An antibody Fv against a Paenibacillus helix-turn-helix regulator

A glutamate on an acidic strand, within reach of both antibody chains, marked the middle of this site on a helix-turn-helix transcriptional regulator from Paenibacillus. All structures and outcomes described here were computed, and none was measured in an experiment.

The target sequence: MYVVGECRLRALLKDRKLSQAELGRRTGISRSQIGHWINDRKRVGVMGLDKARTIAEVLGLDSPYEIYEWDEIVPDKAASE

The starting Fv: VH: EVQLVQSGAEVKKPGASVKVSCKASGYDFDDYPIHWVRQAPGQGLEWIGGIYLEYDITIYRRKFQGRVTMTADTSTSTVYMELSSLRSEDTAVYYCARSSLGALAYWGQGTLVTVSS VL: DVQVTQSPSSLSASVGDRVTITCRSSQSLLQINRTHRLSWYLHKPGKAPQLLIYEASRRASGVPDRFSGSGSGTDFTLTISSLQPEDFATYYCMQSIRQPWTFGQGTKVEIK

This is the structural model for those sequences.
Amino acid sequence: MYVVGECRLRALLKDRKLSQAELGRRTGISRSQIGHWINDRKRVGVMGLDKARTIAEVLGLDSPYEIYEWDEIVPDKAASE
Amino acid sequence: EVQLVQSGAEVKKPGASVKVSCKASGYDFDDYPIHWVRQAPGQGLEWIGGIYLEYDITIYRRKFQGRVTMTADTSTSTVYMELSSLRSEDTAVYYCARSSLGALAYWGQGTLVTVSS
Amino acid sequence: DVQVTQSPSSLSASVGDRVTITCRSSQSLLQINRTHRLSWYLHKPGKAPQLLIYEASRRASGVPDRFSGSGSGTDFTLTISSLQPEDFATYYCMQSIRQPWTFGQGTKVEIK
């Protein structure tokens, strides 16, 4: 089973020397939405596939999977009980 | 500032149980997993398991399966680890830690659990 | 389970020395997002472990630049470019590519 971890946009933008505002301009996604994905996971959750694909193309990523951390886990039967 | 504050040291007899608390602050409690790591005297670090609050999933290392339970109280932002059927080899310092970017970035101060007859 | 093995188990060094510790994994630690799930920790008696390096090569906040991490795939290295008195400690690598997460056995660095 795979769970989606932290958003990696802050690191990806830093590596490319881009601001959240510039990403917003290049993608057409609001700066505030971008800020929420980076800082307010509880409020907005994980971005939709359409937004992830758009960001991946604008940033030149090989895959939208690069936008997040991932954990591969096997759920514990004791916890699921 | 992210902080993890653990309950105080415990002395237990073999066969008893211990419940260690880890109170989190400075971040959105549900958004990050909490892991437990221990170190017995003269030994290295050993991962015990983790709780994924966002998904309501717990994972335990196989050697602890059946003796360890991890729970959370969202209203107090506290995670608990309970270890039962204690043995002398369970004597260790127990740490809670919050993961970030696949690493254990924030650690509790540790809780010494001593198991002796 | 993924195993990680450190070398050496212990070493003695003087202040100012360059120290190199290796960590080898039984499986690749490269995840689908092109980062390595390998981290390094410093641990002193009576204190909590301290994260030094994450994603194989990135320094954690507040960690001095004398600490660096390198490597990829299965082979990783922690380097201390100029050992300081506060650096004598036990160092651990940890893999987090697959649960259970596992630590290396530790490397004790003693000041000579």

Numbering is sequential along each chain and follows no antibody scheme. Antibody residues are called heavy or light, and all others belong to the target.

That glutamate, Glu69, began with a salt bridge to light Arg37, a hydrogen bond to light Gln31, and heavy Leu101 resting against it. Around it, CDR-L1 covered the surface from Asp62 to Asp71, CDR-H3 met Glu6, and CDR-H2 lay across Val3 and Ile73. Each design was made from the best one so far, the parent, and compared with it.

The first design changed heavy serine 100 to arginine and light glutamine 31 to histidine, and was predicted to bind more weakly. In CDR-H3, the arginine replaced a hydrogen bond to Glu6 with a salt bridge, but heavy Tyr32 and heavy Leu101 lost their hold on that glutamate. In CDR-L1, the histidine kept the hydrogen bond to the Trp70 backbone and leaned on that residue, while giving up Glu69. Either swap could have been responsible, and neither was kept.

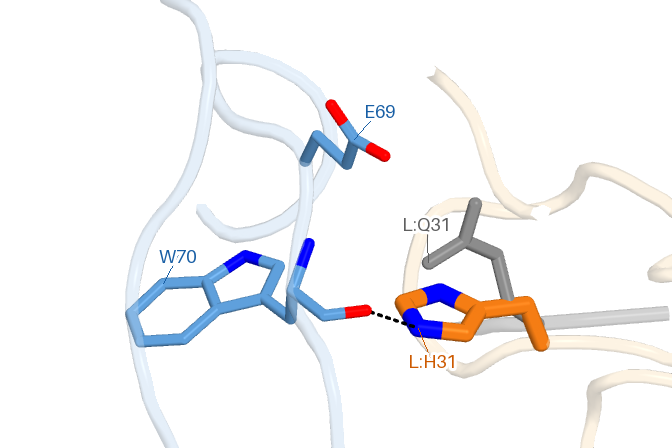
Light glutamine 31 to histidine beside Glu69 and Trp70, with the old side chain gray, the new one orange and the target residues blue. Each close-up shows one of several predicted models, with close polar atoms joined by dashes; only those that persist from model to model count as bonds in the text.

Changing light arginine 37 to lysine was predicted to stabilize the complex. The lysine did what the arginine had done from CDR-L1, pairing with Glu69 and Asp71 and hydrogen bonding to the Trp70 backbone. Farther off, light Gln99 settled against Val74 and bonded to its backbone. A compact ammonium group may fit between these carboxylates better than a broad guanidinium, although the local contacts showed no difference. This design became the parent.

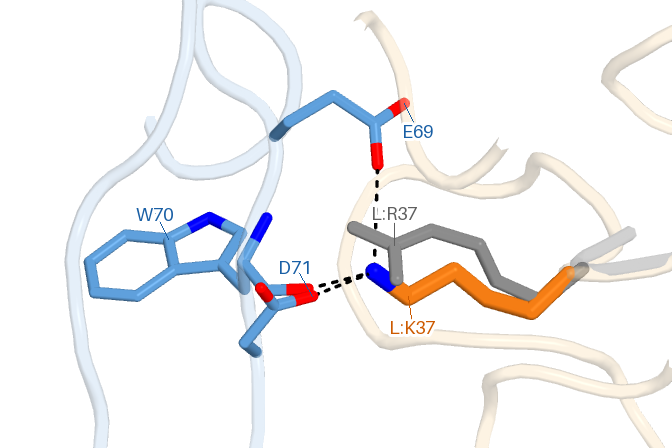
Light arginine 37 to lysine, with Glu69, Trp70 and Asp71.

With heavy leucine 101 changed to phenylalanine, the Fv was predicted to bind more tightly. This CDR-H3 residue kept its backbone hydrogen bond to Glu6 and its packing against Glu6 and Glu69, and now reached Arg8 as well. Charged side chains offer a good deal of surface along their carbon stems, and a flat ring probably covered more of it than leucine could. The phenylalanine was carried forward along with light Lys37.

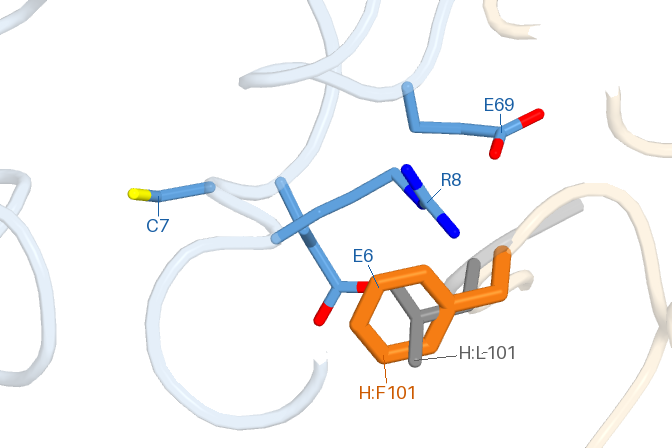
Heavy leucine 101 to phenylalanine among Glu6, Cys7, Arg8 and Glu69.

Swapping light glutamine 99 to asparagine left predicted binding about the same. The shorter amide in CDR-L3 still touched Val74 and hydrogen bonded to its backbone. Elsewhere, heavy Tyr55 picked up Met1 and light Arg98 picked up Val74, while heavy Ile57 left Ile73 and light Glu55 lost its salt bridge to Arg8. The gains and losses seem to have cancelled, and the parent stayed.

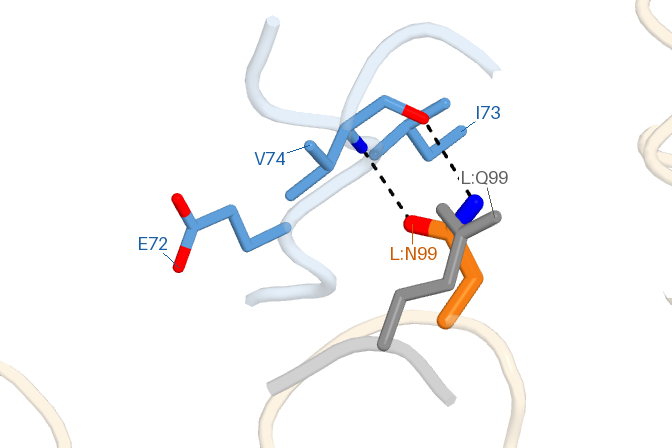
Light glutamine 99 to asparagine near Glu72, Ile73 and Val74.

A pair of swaps, light isoleucine 97 to asparagine and light glutamine 99 to alanine, was predicted to destabilize the complex. Light position 97 only grazed Glu72 in either form, whereas the alanine, lacking an amide, lost both the hydrogen bond and the packing at Val74. Light Gln31 also turned from Glu69 to Trp70, and heavy Phe101 slipped off Arg8. Losing Val74 is a plausible cause, but the alanine was never tested alone. Both swaps were dropped.

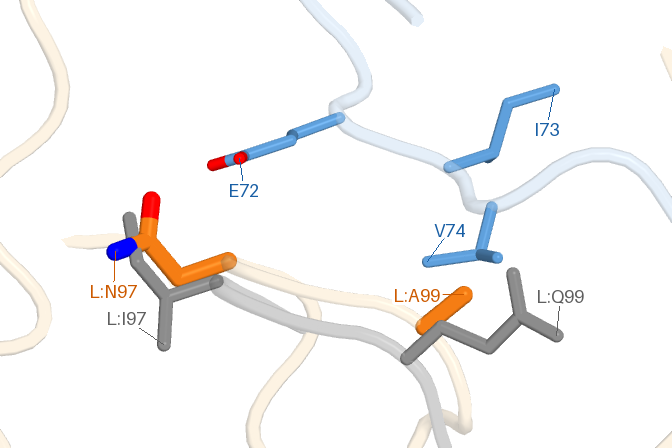
Light glutamine 99 to alanine and light isoleucine 97 to asparagine, with Glu72, Ile73 and Val74.

Light isoleucine 97 to valine, on its own, gave a design predicted to bind more weakly. This CDR-L3 side chain remained at the fringe of Glu72, so its own contacts explained little. In CDR-L1, however, light Gln31 moved to Trp70, leaving Glu69 to light Asn33, and light Lys37 lost its bond to the Trp70 backbone. Heavy Ile57 also came off Ile73. The isoleucine at light 97 may help support the neighboring loop, and it was retained.

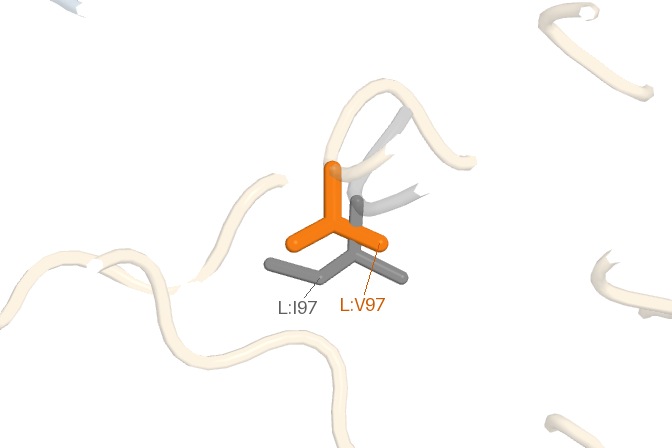
Light isoleucine 97 to valine, with no target residue close enough to be drawn.

Light glutamine 31 to histidine then returned as a single swap and was predicted to destabilize the complex. The ring again settled on Trp70 and bonded to its backbone at the expense of Glu69. Light Asn33 took up contacts with Glu69 and Arg8, but light Ile32 lost Trp70, heavy Phe101 lost Arg8, and that arginine lay close to the like charge of light Lys37. Glutamine, which stayed, apparently had the reach and flexibility to engage Glu69 without disturbing its neighbors.

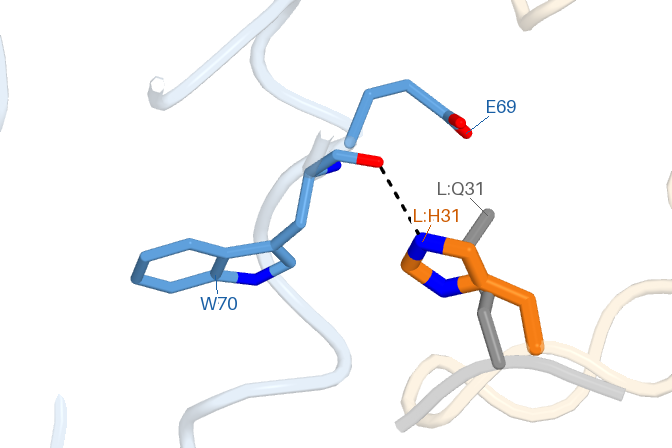
Light glutamine 31 to histidine next to Glu69 and Trp70.

Weaker binding was predicted when heavy serine 100 was changed to lysine. The serine hydroxyl had hydrogen bonded to Glu6, while the lysine hardly met it despite the opposite charge. Together with the earlier arginine design, this suggested that a short polar group suited the spacing better than a long cation. The serine was kept.

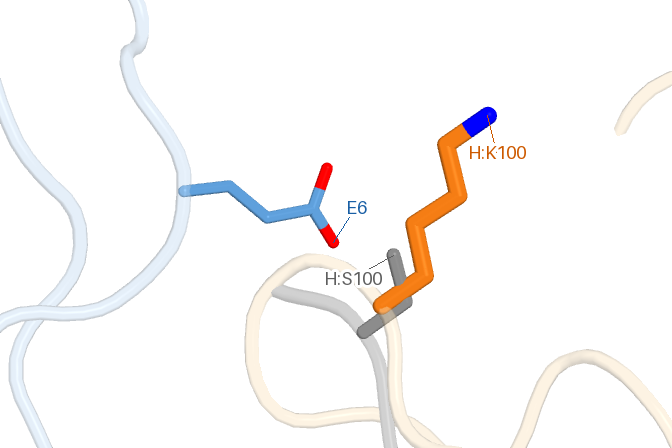
Heavy serine 100 to lysine beside Glu6.

Changing heavy aspartate 30 to isoleucine made no appreciable difference to predicted binding. Neither side chain held a lasting contact with the target from this spot in CDR-H1, which probably explains why so different a chemistry was tolerated. The swap was not adopted.

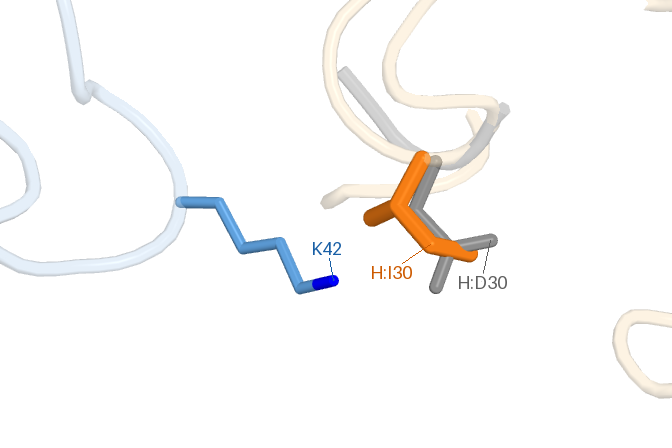
Heavy aspartate 30 to isoleucine, with Lys42.

Reverting light lysine 37 to arginine was predicted to destabilize the complex. The salt bridges to Glu69 and Asp71 and the bond to the Trp70 backbone all survived, so the contacts did not account for the result. Still, the preference for lysine had now appeared in both directions and on different parents, and the lysine stayed.

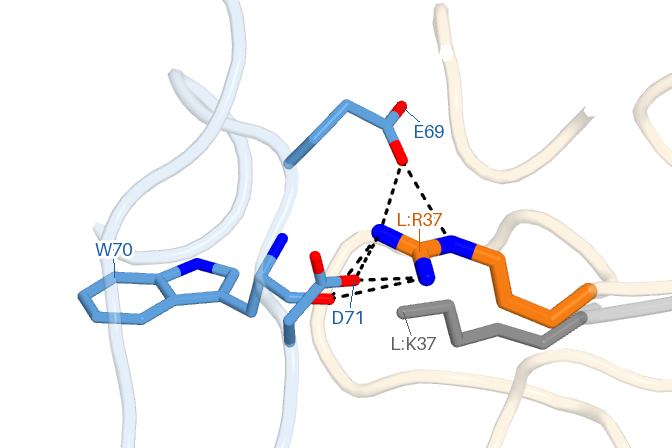
Light lysine 37 to arginine against Glu69, Trp70 and Asp71.

The design that took heavy phenylalanine 101 to histidine was predicted to bind far more weakly. Histidine kept the backbone bond to Glu6 and even added a hydrogen bond to Glu69, but the packing on Glu6, Arg8 and Glu69 was gone. Light Gln31 exchanged Glu69 for the Trp70 backbone, and light Lys37 let go of Trp70 and Asp71. A new polar bond seems to have been poor compensation for the larger, nonpolar ring, and the parent stood.

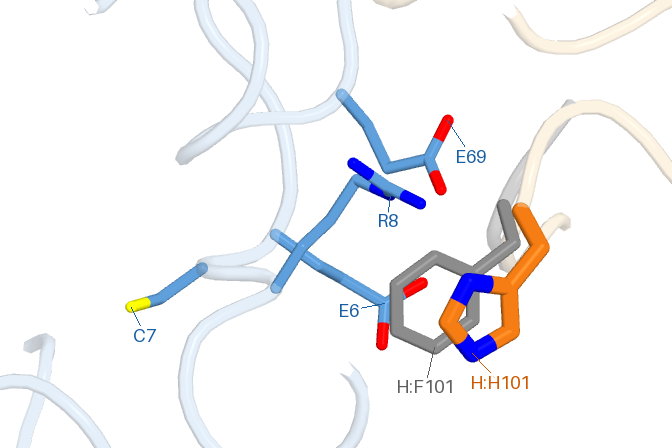
Heavy phenylalanine 101 to histidine, with Glu6, Cys7, Arg8 and Glu69.

Heavy phenylalanine 101 to lysine was predicted to destabilize the complex severely. The lysine lay against Glu69 but formed no salt bridge, and both the backbone bond to Glu6 and the packing on Glu6 and Arg8 disappeared. Light Gln31 again lost Glu69, and light Lys37 lost the Trp70 backbone. Although flanked by glutamates, this position appeared to need shape and nonpolar surface more than charge, so the phenylalanine remained.

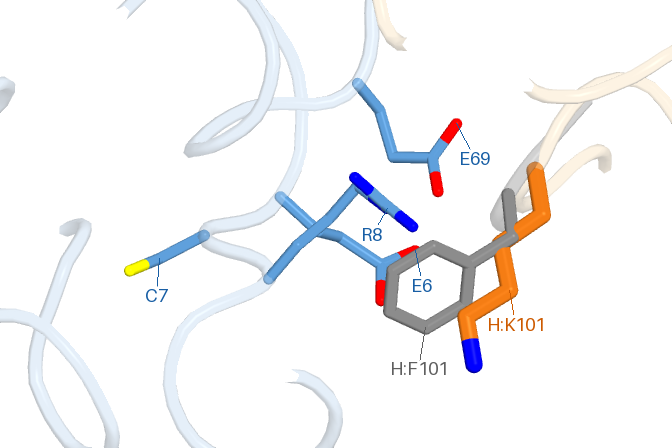
Heavy phenylalanine 101 to lysine amid Glu6, Cys7, Arg8 and Glu69.

Combining heavy phenylalanine 101 to histidine with light tryptophan 101 to glycine gave an Fv predicted to bind more weakly. The histidine held only the backbone bond to Glu6, and the glycine removed a CDR-L3 ring that had merely brushed Asp71. Salt bridges from light Lys37 to Glu69 and from light Glu55 to Arg8 were lost, while light Gln99 gained a main-chain bond with Glu72. The penalty was smaller than for histidine alone, perhaps because the loops had room to resettle, but neither swap was kept.

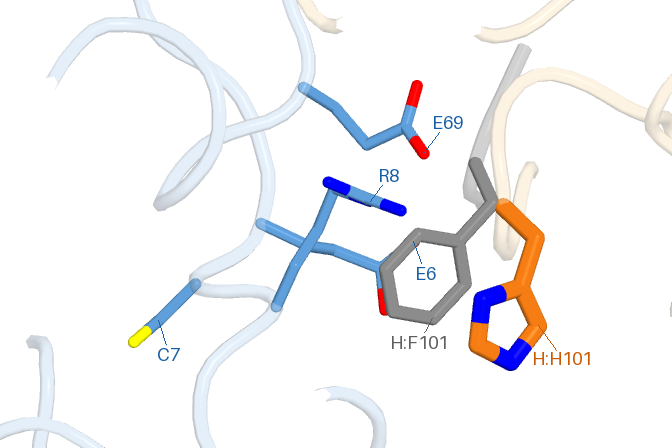
Heavy phenylalanine 101 to histidine near Glu6, Cys7, Arg8 and Glu69.

A swap of heavy glutamate 54 to methionine was predicted to destabilize the complex. From CDR-H2, the glutamate had formed a salt bridge with Arg41, and methionine could only lie against it. Packing was also lost between heavy Asp31 and Arg41, heavy Ile57 and Ile73, and heavy Phe101 and Arg8. This basic edge of the site seemed to call for a countercharge, and the glutamate stayed.

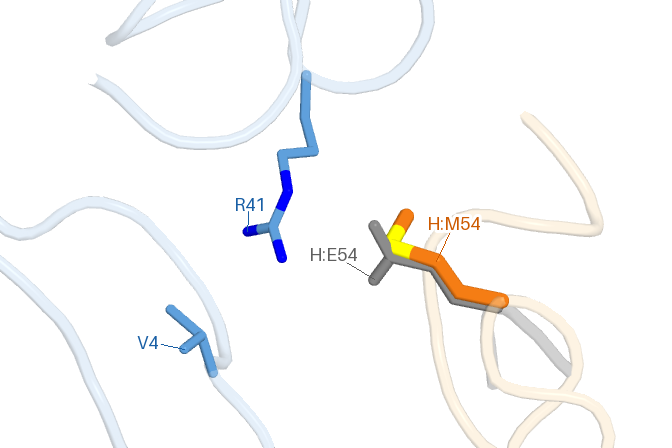
Heavy glutamate 54 to methionine, with Val4 and Arg41.

Light arginine 34 to lysine together with light glutamine 99 to asparagine produced a design predicted to bind more tightly. The lysine in CDR-L1 still lay against Asp62 and Glu66 and paired with Asp62, though it lacked the arginine's salt bridge to Glu66. The asparagine preserved the hold on Val74. As before, heavy Tyr55 gained Met1 and light Arg98 gained Val74, this time without the losses at Ile73 and Arg8. Since asparagine alone had been neutral on the same parent, the benefit probably came from the lysine or from the combination. Both swaps entered the new parent.

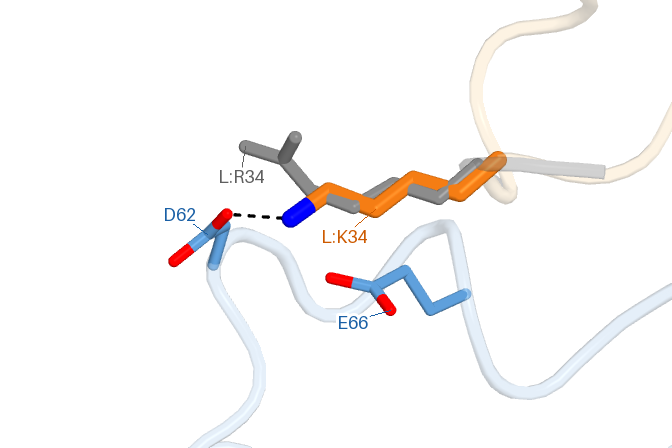
Light arginine 34 to lysine beside Asp62 and Glu66.

Changing light glutamine 31 to asparagine and light lysine 37 to arginine was predicted to weaken binding. The shorter amide bonded to the Trp70 backbone in place of Glu69, the arginine reproduced the lysine's contacts, and light Arg98 came away from Val74. Arginine had already been unfavorable alone, so the asparagine's share of the cost was uncertain. The parent was unchanged.

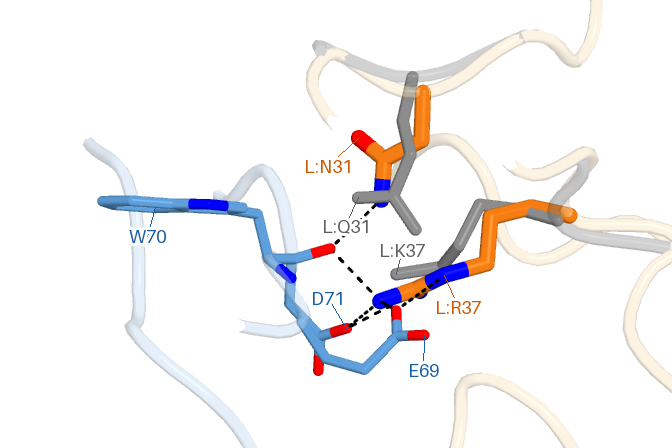
Light lysine 37 to arginine and light glutamine 31 to asparagine, with Glu69, Trp70 and Asp71.

Heavy isoleucine 34 to methionine left the predicted stability of the complex essentially unchanged. This CDR-H1 position had no persistent contact with the target in either form, and one hydrophobic side chain presumably served as well as the other. The isoleucine was retained.

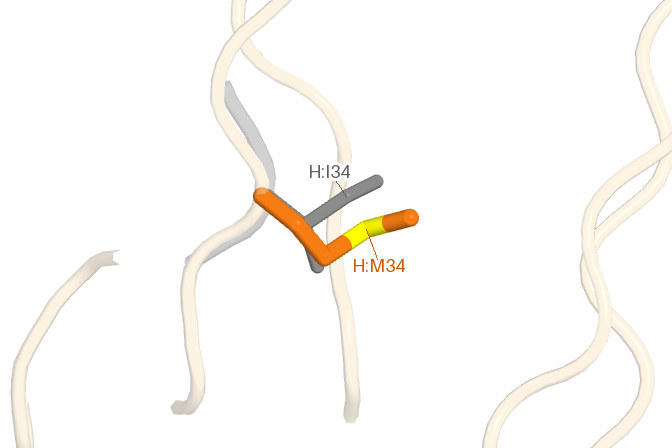
Heavy isoleucine 34 to methionine, with no target residue near enough to be shown.

The best design overall carried heavy leucine 101 to phenylalanine, light arginine 34 to lysine, light arginine 37 to lysine and light glutamine 99 to asparagine. It was predicted to bind far more tightly than the starting Fv, with moderate confidence in the modelled interface.

Its sequence: VH: EVQLVQSGAEVKKPGASVKVSCKASGYDFDDYPIHWVRQAPGQGLEWIGGIYLEYDITIYRRKFQGRVTMTADTSTSTVYMELSSLRSEDTAVYYCARSSFGALAYWGQGTLVTVSS VL: DVQVTQSPSSLSASVGDRVTITCRSSQSLLQINKTHKLSWYLHKPGKAPQLLIYEASRRASGVPDRFSGSGSGTDFTLTISSLQPEDFATYYCMQSIRNPWTFGQGTKVEIK

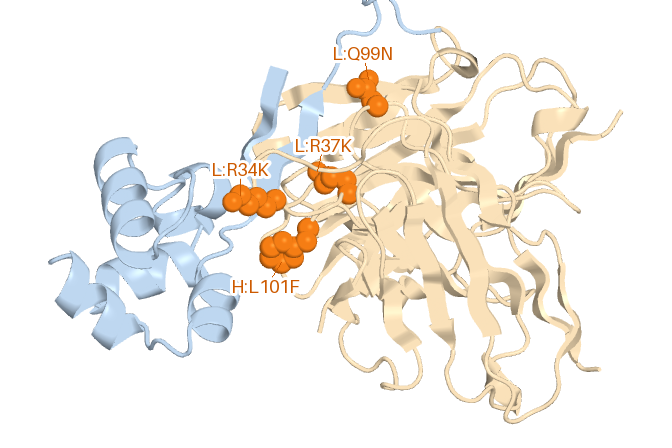
The whole final complex, with the target pale blue, the Fv pale orange and the side chains that differ from the start as orange spheres.

Against this target, the predictions favored a nonpolar aromatic ring at heavy 101, spread over Glu6, Arg8 and Glu69, next to a small hydrogen-bonding serine at heavy 100. Along the acidic stretch they favored lysine over arginine at light 37 and a glutamine at light 31 long enough to reach Glu69. Lysine at light 34, facing Asp62, did well in company with asparagine at light 99, whose amide held the Val74 backbone. An acid at heavy 54 suited Arg41. Heavy Tyr52 and heavy Tyr55 over Val3, and the salt bridges from light Glu55, light Arg58 and light Arg98, completed the main contacts but were never varied.

The predictions went against polar or charged side chains at heavy 101, long cations at heavy 100, histidine at light 31, and trimming light Ile97, even though it scarcely met the target. On this largely acidic surface, adding positive charge did not improve predicted binding. The modelled gains came from better packing and from adjusting the size of side chains whose chemistry already matched their partners.